Designing a minibinder against an IS110 family transposase

The target is an IS110 family transposase from Rhizobium: MQGKVSFEEDAMPVVYAGVDVSKEWLDVHLHPLGESRRFSNDKTGIRQLKRLLARHRPKSIVMEATGKFHRPAHRSLWLDGFAVAVIDPLRARMFARACGYLAKTDRLDARFLALLAESLRPPAD

The starting minibinder is: SAAEIARLIRLIRRHYRAGDTDLAMRYFHQLRRVLDREERAGRLSAREVGAIYAGLFEALREDQNQ

Here is the predicted structure of the unmutated complex.
Amino acid sequence: MQGKVSFEEDAMPVVYAGVDVSKEWLDVHLHPLGESRRFSNDKTGIRQLKRLLARHRPKSIVMEATGKFHRPAHRSLWLDGFAVAVIDPLRARMFARACGYLAKTDRLDARFLALLAESLRPPAD
Amino acid sequence: SAAEIARLIRLIRRHYRAGDTDLAMRYFHQLRRVLDREERAGRLSAREVGAIYAGLFEALREDQNQ
């Protein structure tokens, strides 16, 4: 017989994050929470991004490689111990095509990157 | 056929490593068509198709790190 109150009230859904990086912006989606945010791609925006991620503690974070624009955010997250994986655009597009997701542009949005984080759970880079 | 799938996977990986983005995607599209055909024909289950994709994506991840 279980004699203790369960602590399963901490059983919130496992959160996965996608971060879509451009020259000017960090677009973030938290799945399955459905929250999307946009931060500047600079020190201020990266700090805001880390604050959001620390609050939700995603199990996996996927960021698409965007030439060099993703590197400051990736480095900052890595230094703070976040489990962030960087996926190249070709592998991301192949996955999108395999699961029937069609992007309107050559780049995939943060929502899809969060779904990719859940589905593939790529090792952190 | 299994030989055709294996060949397409090798071609996808080769061109992925070489940075030949258009060719890698074209062979990937061919792989998708073959897998769809094999599944419709009952020669592969949906689970087996999923496993083939998963194996490919893991292999490409490893190729990215090389």
């Amino acid at each position: 017989m279980q004699g203790k109150v369960s602590f399963e009230e901490d059983a919130m859904p496992v959160v996965y994050a996608g971060v879509d990086v451009s020259k000017e912006w960090l677009d973030v989606h938290l799945h399955p929470l459905g929250e999307s945010r946009r931060f500047s791609n600079d020190k201020t925006g990266i700090r805001q991004l880390k604050r959001l991620l620390a609050r939700h503690r995603p199990k996996s974070i996927v960021m698409e490689a965007t030439g060099k624009f993703h590197r400051p955010a990736h480095r900052s997250l890595w230094l703070d111990g976040f489990a962030v994986a960087v996926i190249d655009p070709l592998r991301a597009r192949m996955f999108a095509r395999a699961c029937g997701y069609l992007a309107k542009t050559d780049r995939l949005d943060a929502r899809f990157l969060a779904l990719l984080a859940e589905s593939l759970r790529p090792p952190a880079d | 056929s299994a030989a055709e799938i294996a060949r397409l996977i090798r071609l996808i990986r080769r061109h992925y490593r070489a940075g030949d983005t258009d060719l890698a995607m074209r062979y990937f599209h061919q792989l998708r068509r073959v897998l769809d055909r094999e599944e419709r024909a009952g020669r592969l289950s949906a689970r087996e198709v999923g496993a083939i994709y998963a194996g490919l994506f893991e292999a490409l991840r490893e190729d990215q790190n090389q």

All structures and binding outcomes described here are computed predictions, and none comes from an experiment.

Round 1. What the replacements F28R, R32Q and Q64M do to predicted binding, relative to the starting design, is reduce it. Beforehand, binder F28 lies against target M94 and A98, binder R32 meets target R97, and binder Q64 hydrogen-bonds to target R91. The variant cannot be placed reliably, and no single replacement can be blamed. The starting design remains the incumbent, the best so far.

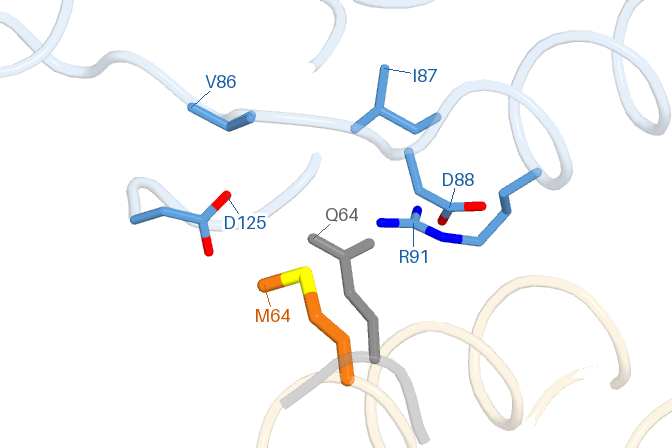
Q64M is overlaid on the earlier pose, with the old side chain gray, the new one orange, and target residues including D88 and R91 blue. Dashes in these pictures mark polar contacts in a single prediction; the description keeps to bonds found in a majority of the models.

Round 2. With L56Q, in helix 3, the binder likely ranks far above the incumbent. The leucine has no stable contact, whereas the glutamine rests against target M94. The pose also shifts: binder F28 gains target L90 and R93, binder M25 trades target M94 for P89, and binder T21 leaves target L90. The benefit may owe as much to this reseating as to the new contact. L56Q is carried forward.

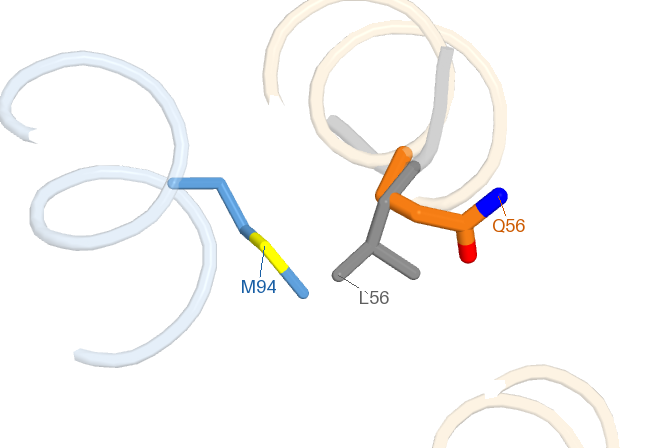
L56Q is shown beside target M94, with the old binder overlaid on the new pose.

Round 3. The complex with the binder bearing F28S, Y53W and F57E is likely far looser than with the incumbent. All the original rings touch the target: binder F28 at target L90, R93 and M94, binder Y53 at target M94, R97 and A98, and binder F57 at target R91, F95 and L120. No dependable pose emerges, plausibly because so much nonpolar packing is disturbed at once.

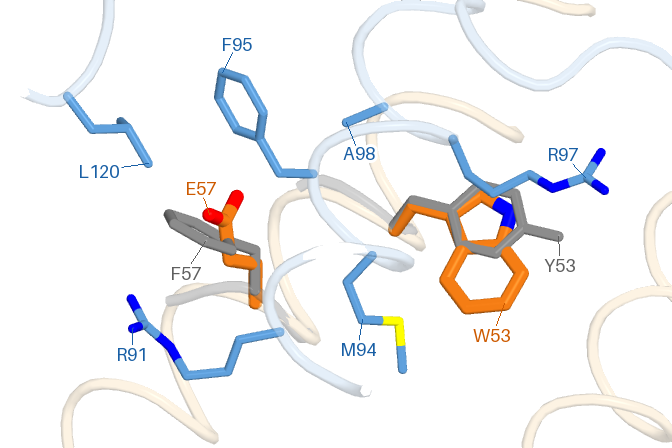
F57E and Y53W are overlaid on the earlier pose near target M94, F95, A98 and L120.

Round 4. In the F57S and L60D variant, the modelled interaction is greatly weakened. On the incumbent's helix 3, F57 reaches target F95 and L120 and makes a backbone hydrogen bond with target R91, while binder L60 covers target L90, R91 and M94. The new contacts are uncertain, but a small polar group and a carboxylate are probably poor partners for this largely greasy surface.

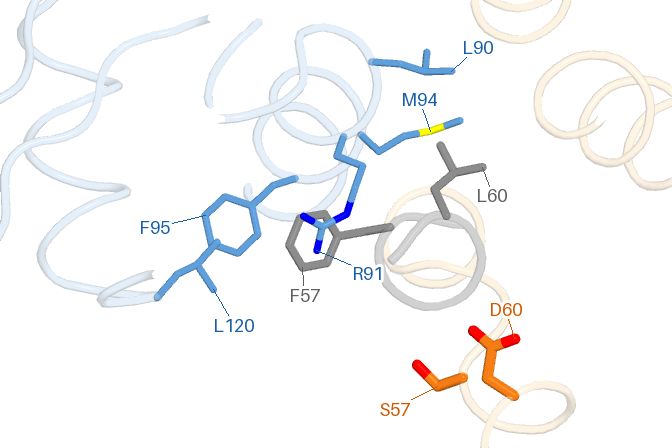
F57S and L60D are overlaid on the earlier pose near target L90, R91, M94, F95 and L120.

Round 5. When R47A, F57Y and R61E are introduced into the incumbent, predicted binding holds steady. Binder position 47 has no lasting contact either way. Binder Y57 keeps the ring's packing with target R91, F95 and L120 and adds M94, but loses the backbone hydrogen bond. Binder E61 removes a positive charge from beside target R91, yet only grazes it. Gains and losses may cancel, and the incumbent stays.

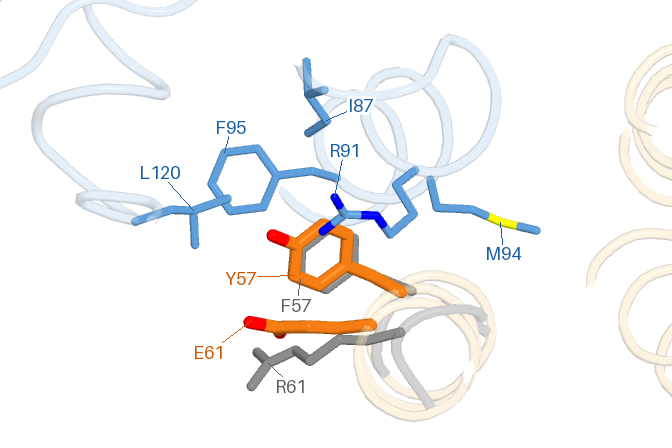
F57Y and R61E are shown with target I87, R91, M94, F95 and L120.

Round 6. What F28R alone does to computed binding is reduce it sharply. The phenylalanine projects from binder helix 2 onto target L90, R93 and M94, while the arginine variant finds no trustworthy placement. A reasonable inference is that it sacrifices ring packing and also brings positive charge close to target R93.

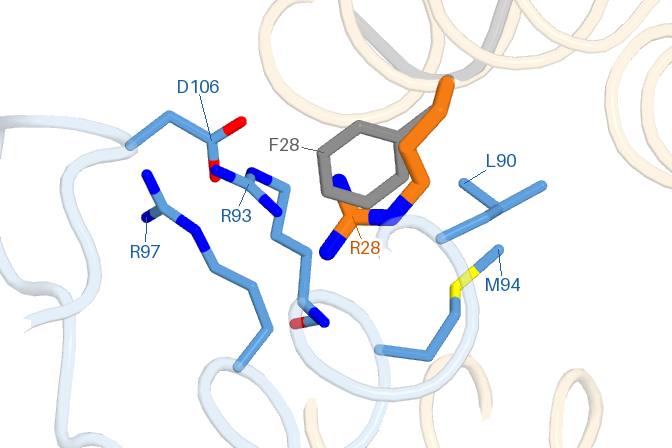
F28R is overlaid on the earlier pose among target L90, R93, M94, R97 and D106.

Round 7. With Y53V, F57L and R61M, the binder likely ranks far below the incumbent. Helix 3 gives up the ring facing target M94, R97 and A98, the ring facing target F95 and L120, and the like charge beside target R91. The resulting pose is unsettled. Since every new side chain is nonpolar, hydrophobicity alone seems insufficient, and size and shape probably matter too.

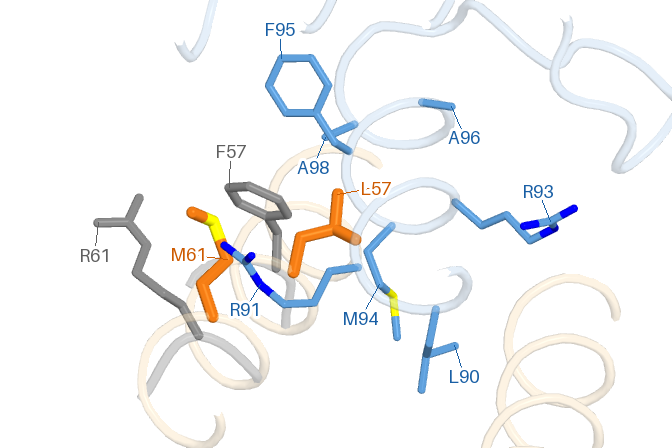
F57L and R61M are overlaid on the earlier pose near target R91, M94 and F95.

Round 8. The complex formed with I12T, F28Y and L60F in the binder is likely much looser. In the incumbent, I12, F28 and L60 converge on target M94, each from a different helix. Added polarity or bulk could upset that cluster, but the variant has no reliable geometry, and the replacements cannot be judged separately.

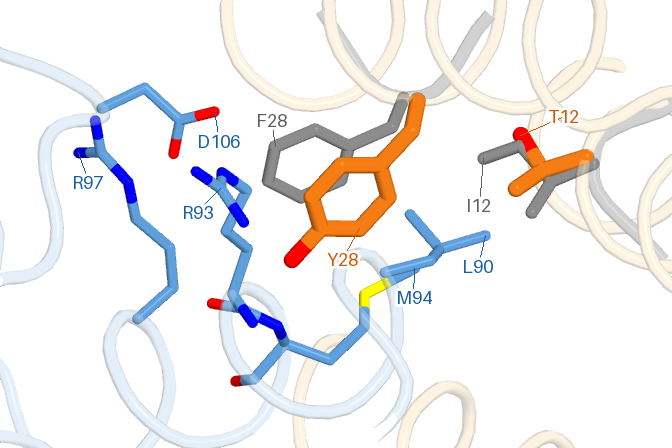
F28Y and I12T are overlaid on the earlier pose near target L90, R93, M94, R97 and D106.

Round 9. In the M25D and F28N variant, the predicted interaction is severely weakened. Binder M25 lies along target P89, L90 and R93, next to the patch that binder F28 covers. Short polar side chains presumably cannot replace this nonpolar face of helix 2, although there is no credible new pose to confirm it.

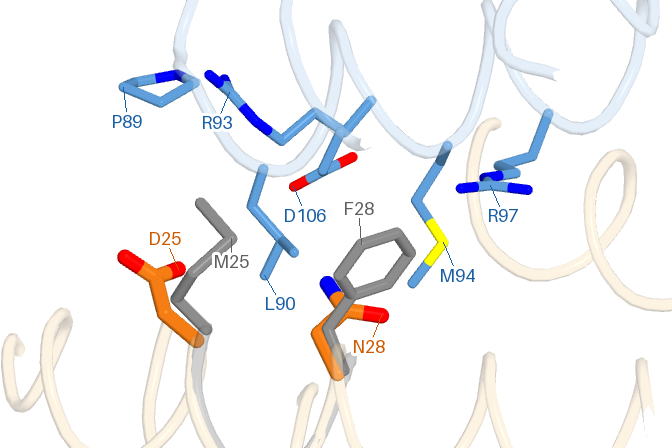
F28N and M25D are overlaid on the earlier pose near target P89, L90, R93 and M94.

Round 10. When Y16L is introduced, expected binding declines steeply. The tyrosine, on binder helix 1, leans against target D88 and L90, and with leucine the binder's placement becomes uncertain. This replacement comes alone, so the loss belongs to position 16. Leucine probably lacks the reach and flat surface that suit this site.

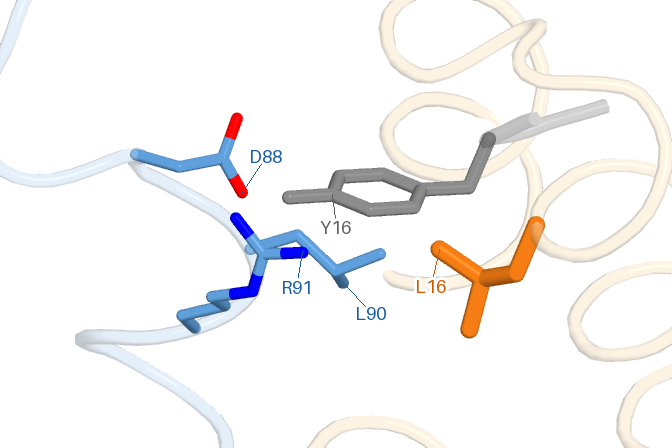
Y16L is shown with target D88, L90 and R91.

Round 11. What I12T, Y16R and L60I do to modelled binding is reduce it greatly. They alter the binder's contacts with target D88, L90, R91 and M94, and no convincing complex results. Arginine could in principle pair with target D88, but nothing here shows that it does. Round 10 suggests that losing the tyrosine may be enough to explain the drop.

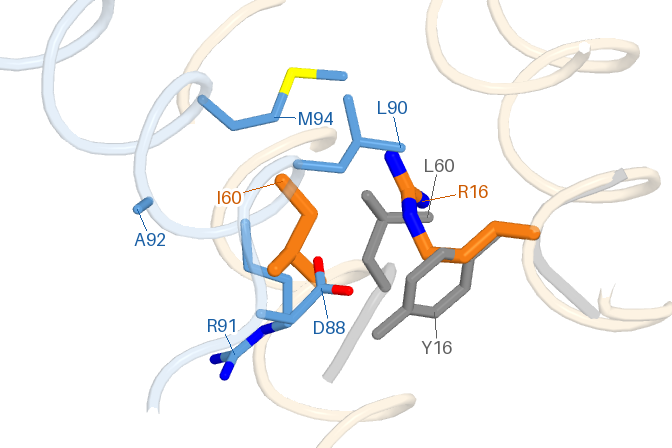
L60I and Y16R are overlaid on the earlier pose near target D88, L90, R91 and M94.

Round 12. With G50R, the binder likely ranks alongside the incumbent. The glycine in helix 3 scarcely reaches target A98, whereas arginine settles against it. That extra contact apparently adds little by itself. The incumbent still carries only L56Q.

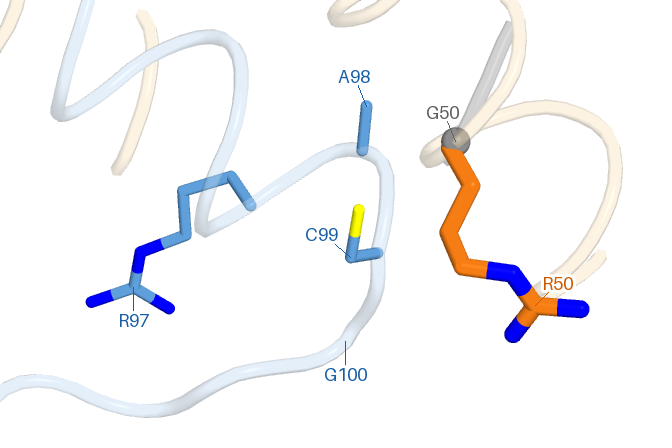
G50R is shown with target R97, A98, C99 and G100.

Round 13. The complex with the binder bearing F28Y and G50R is likely tighter than with the incumbent. Binder Y28 retains the ring contacts with target L90, R93 and M94, and now also touches and hydrogen-bonds to target D106, in a loop. Binder R50 again meets target A98. Because G50R alone is neutral, the tyrosine probably supplies the gain, at least alongside R50, and the loss in round 8 more likely involves I12T or L60F. Both replacements are carried forward.

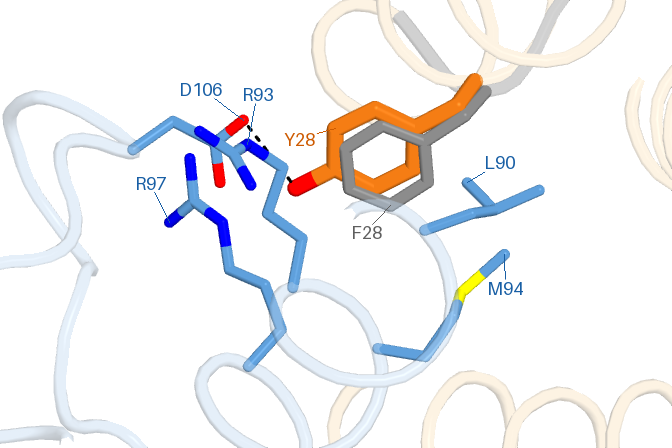
F28Y is shown with target L90, R93, M94, R97 and D106.

Round 14. In the R61E variant, the computed interaction is greatly weakened. Binder R61 lies against target R91 despite their like charges, so reversing the charge looks attractive. Yet the variant cannot be positioned with any certainty. The contacts do not explain this result, and the incumbent stays.

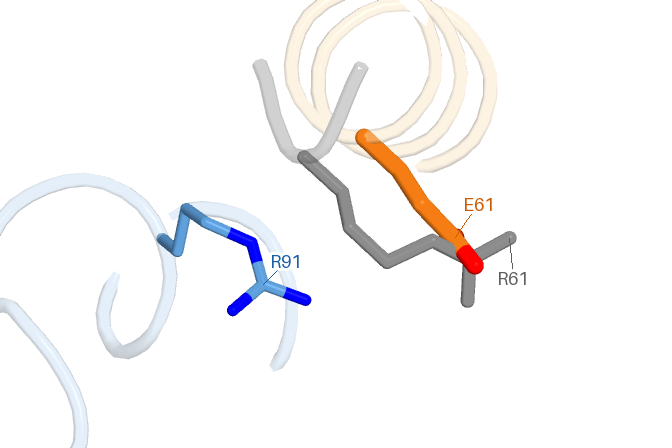
R61E is overlaid on the earlier pose beside target R91.

Round 15. When I9L, R32V and R61E are introduced together, predicted binding improves. Binder position 9 makes no persistent contact before or after. Binder V32 gives up contact with target D106 but stays against target R97, without the arginine's like charge. Binder E61 now forms a salt bridge with target R91, which also gains a hydrogen bond from binder Y16 and packing from binder Q64. Reduced repulsion may help, but given rounds 5 and 14, the effect of E61 evidently depends on its company. All three replacements are carried forward.

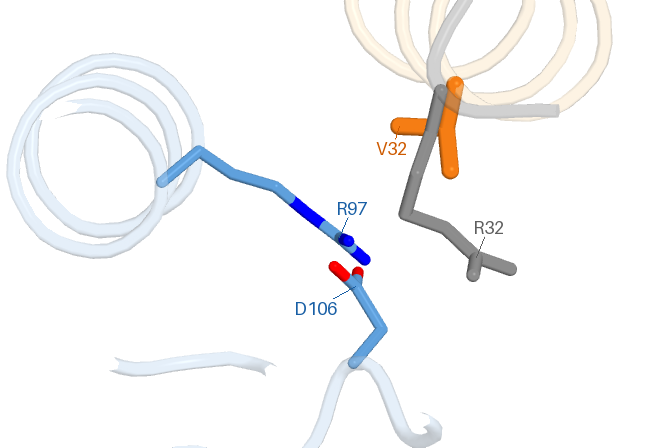
R32V is shown with target R97 and D106.

Round 16. What Y53M does to predicted binding is reduce it. Methionine touches target M94, R97 and A98 just as tyrosine does, but binder L60 loses contact with target M94. The rigid ring may help seat helix 3 in a way that a flexible chain does not. Y53 is retained.

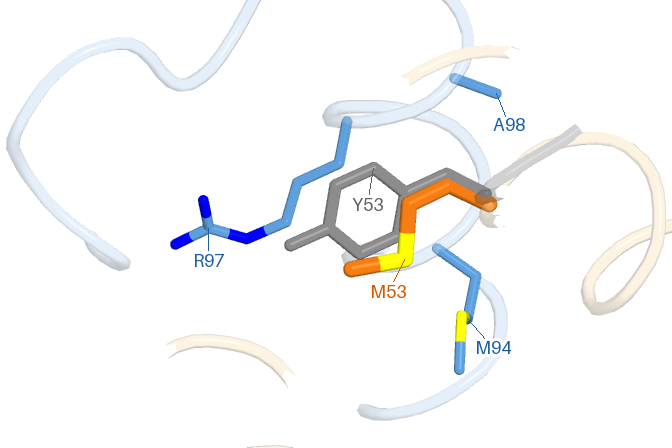
Y53M is shown with target M94, R97 and A98.

The best design overall comes from round 15. It carries I9L, F28Y, R32V, G50R, L56Q and R61E, has a confidently modelled interface, and is predicted to bind far better than the start.

Its sequence is: SAAEIARLLRLIRRHYRAGDTDLAMRYYHQLVRVLDREERAGRLSAREVRAIYAGQFEALEEDQNQ

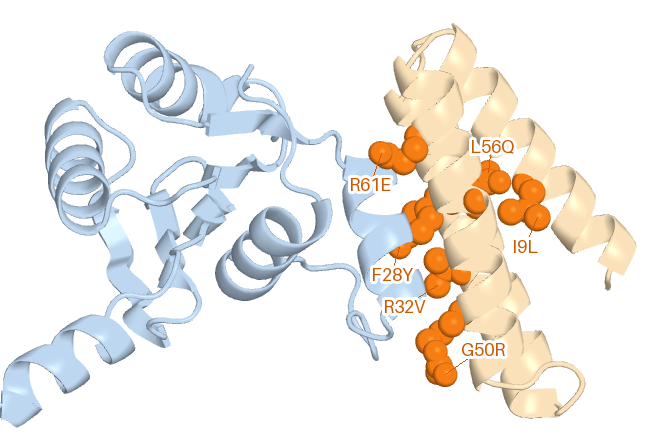
The whole final complex is shown with the target pale blue, the binder pale orange, and side chains that differ from the start as orange spheres.

The predictions favor a binder that covers the helical surface around target L90, M94, F95 and A98 with aromatic and aliphatic side chains. Single replacements support rings at binder positions 16, 28 and 53. Tyrosine serves at each, adding hydrogen bonds from position 16 to target D88 and R91, and from position 28 to target R97 and D106. Glutamine at binder position 56, against target M94, brings the largest predicted gain. Binder I12, M25, F57 and L60 complete the nonpolar face, although they are tested only in combinations, and position 57 appears to tolerate tyrosine.

Beside the target's arginines, the predictions favor valine at binder position 32 and glutamate at 61, taken together with I9L. They argue against R61E on its own, arginine at position 28, swapping the interface rings for aliphatic chains, and combinations that put small polar or acidic side chains into the nonpolar face.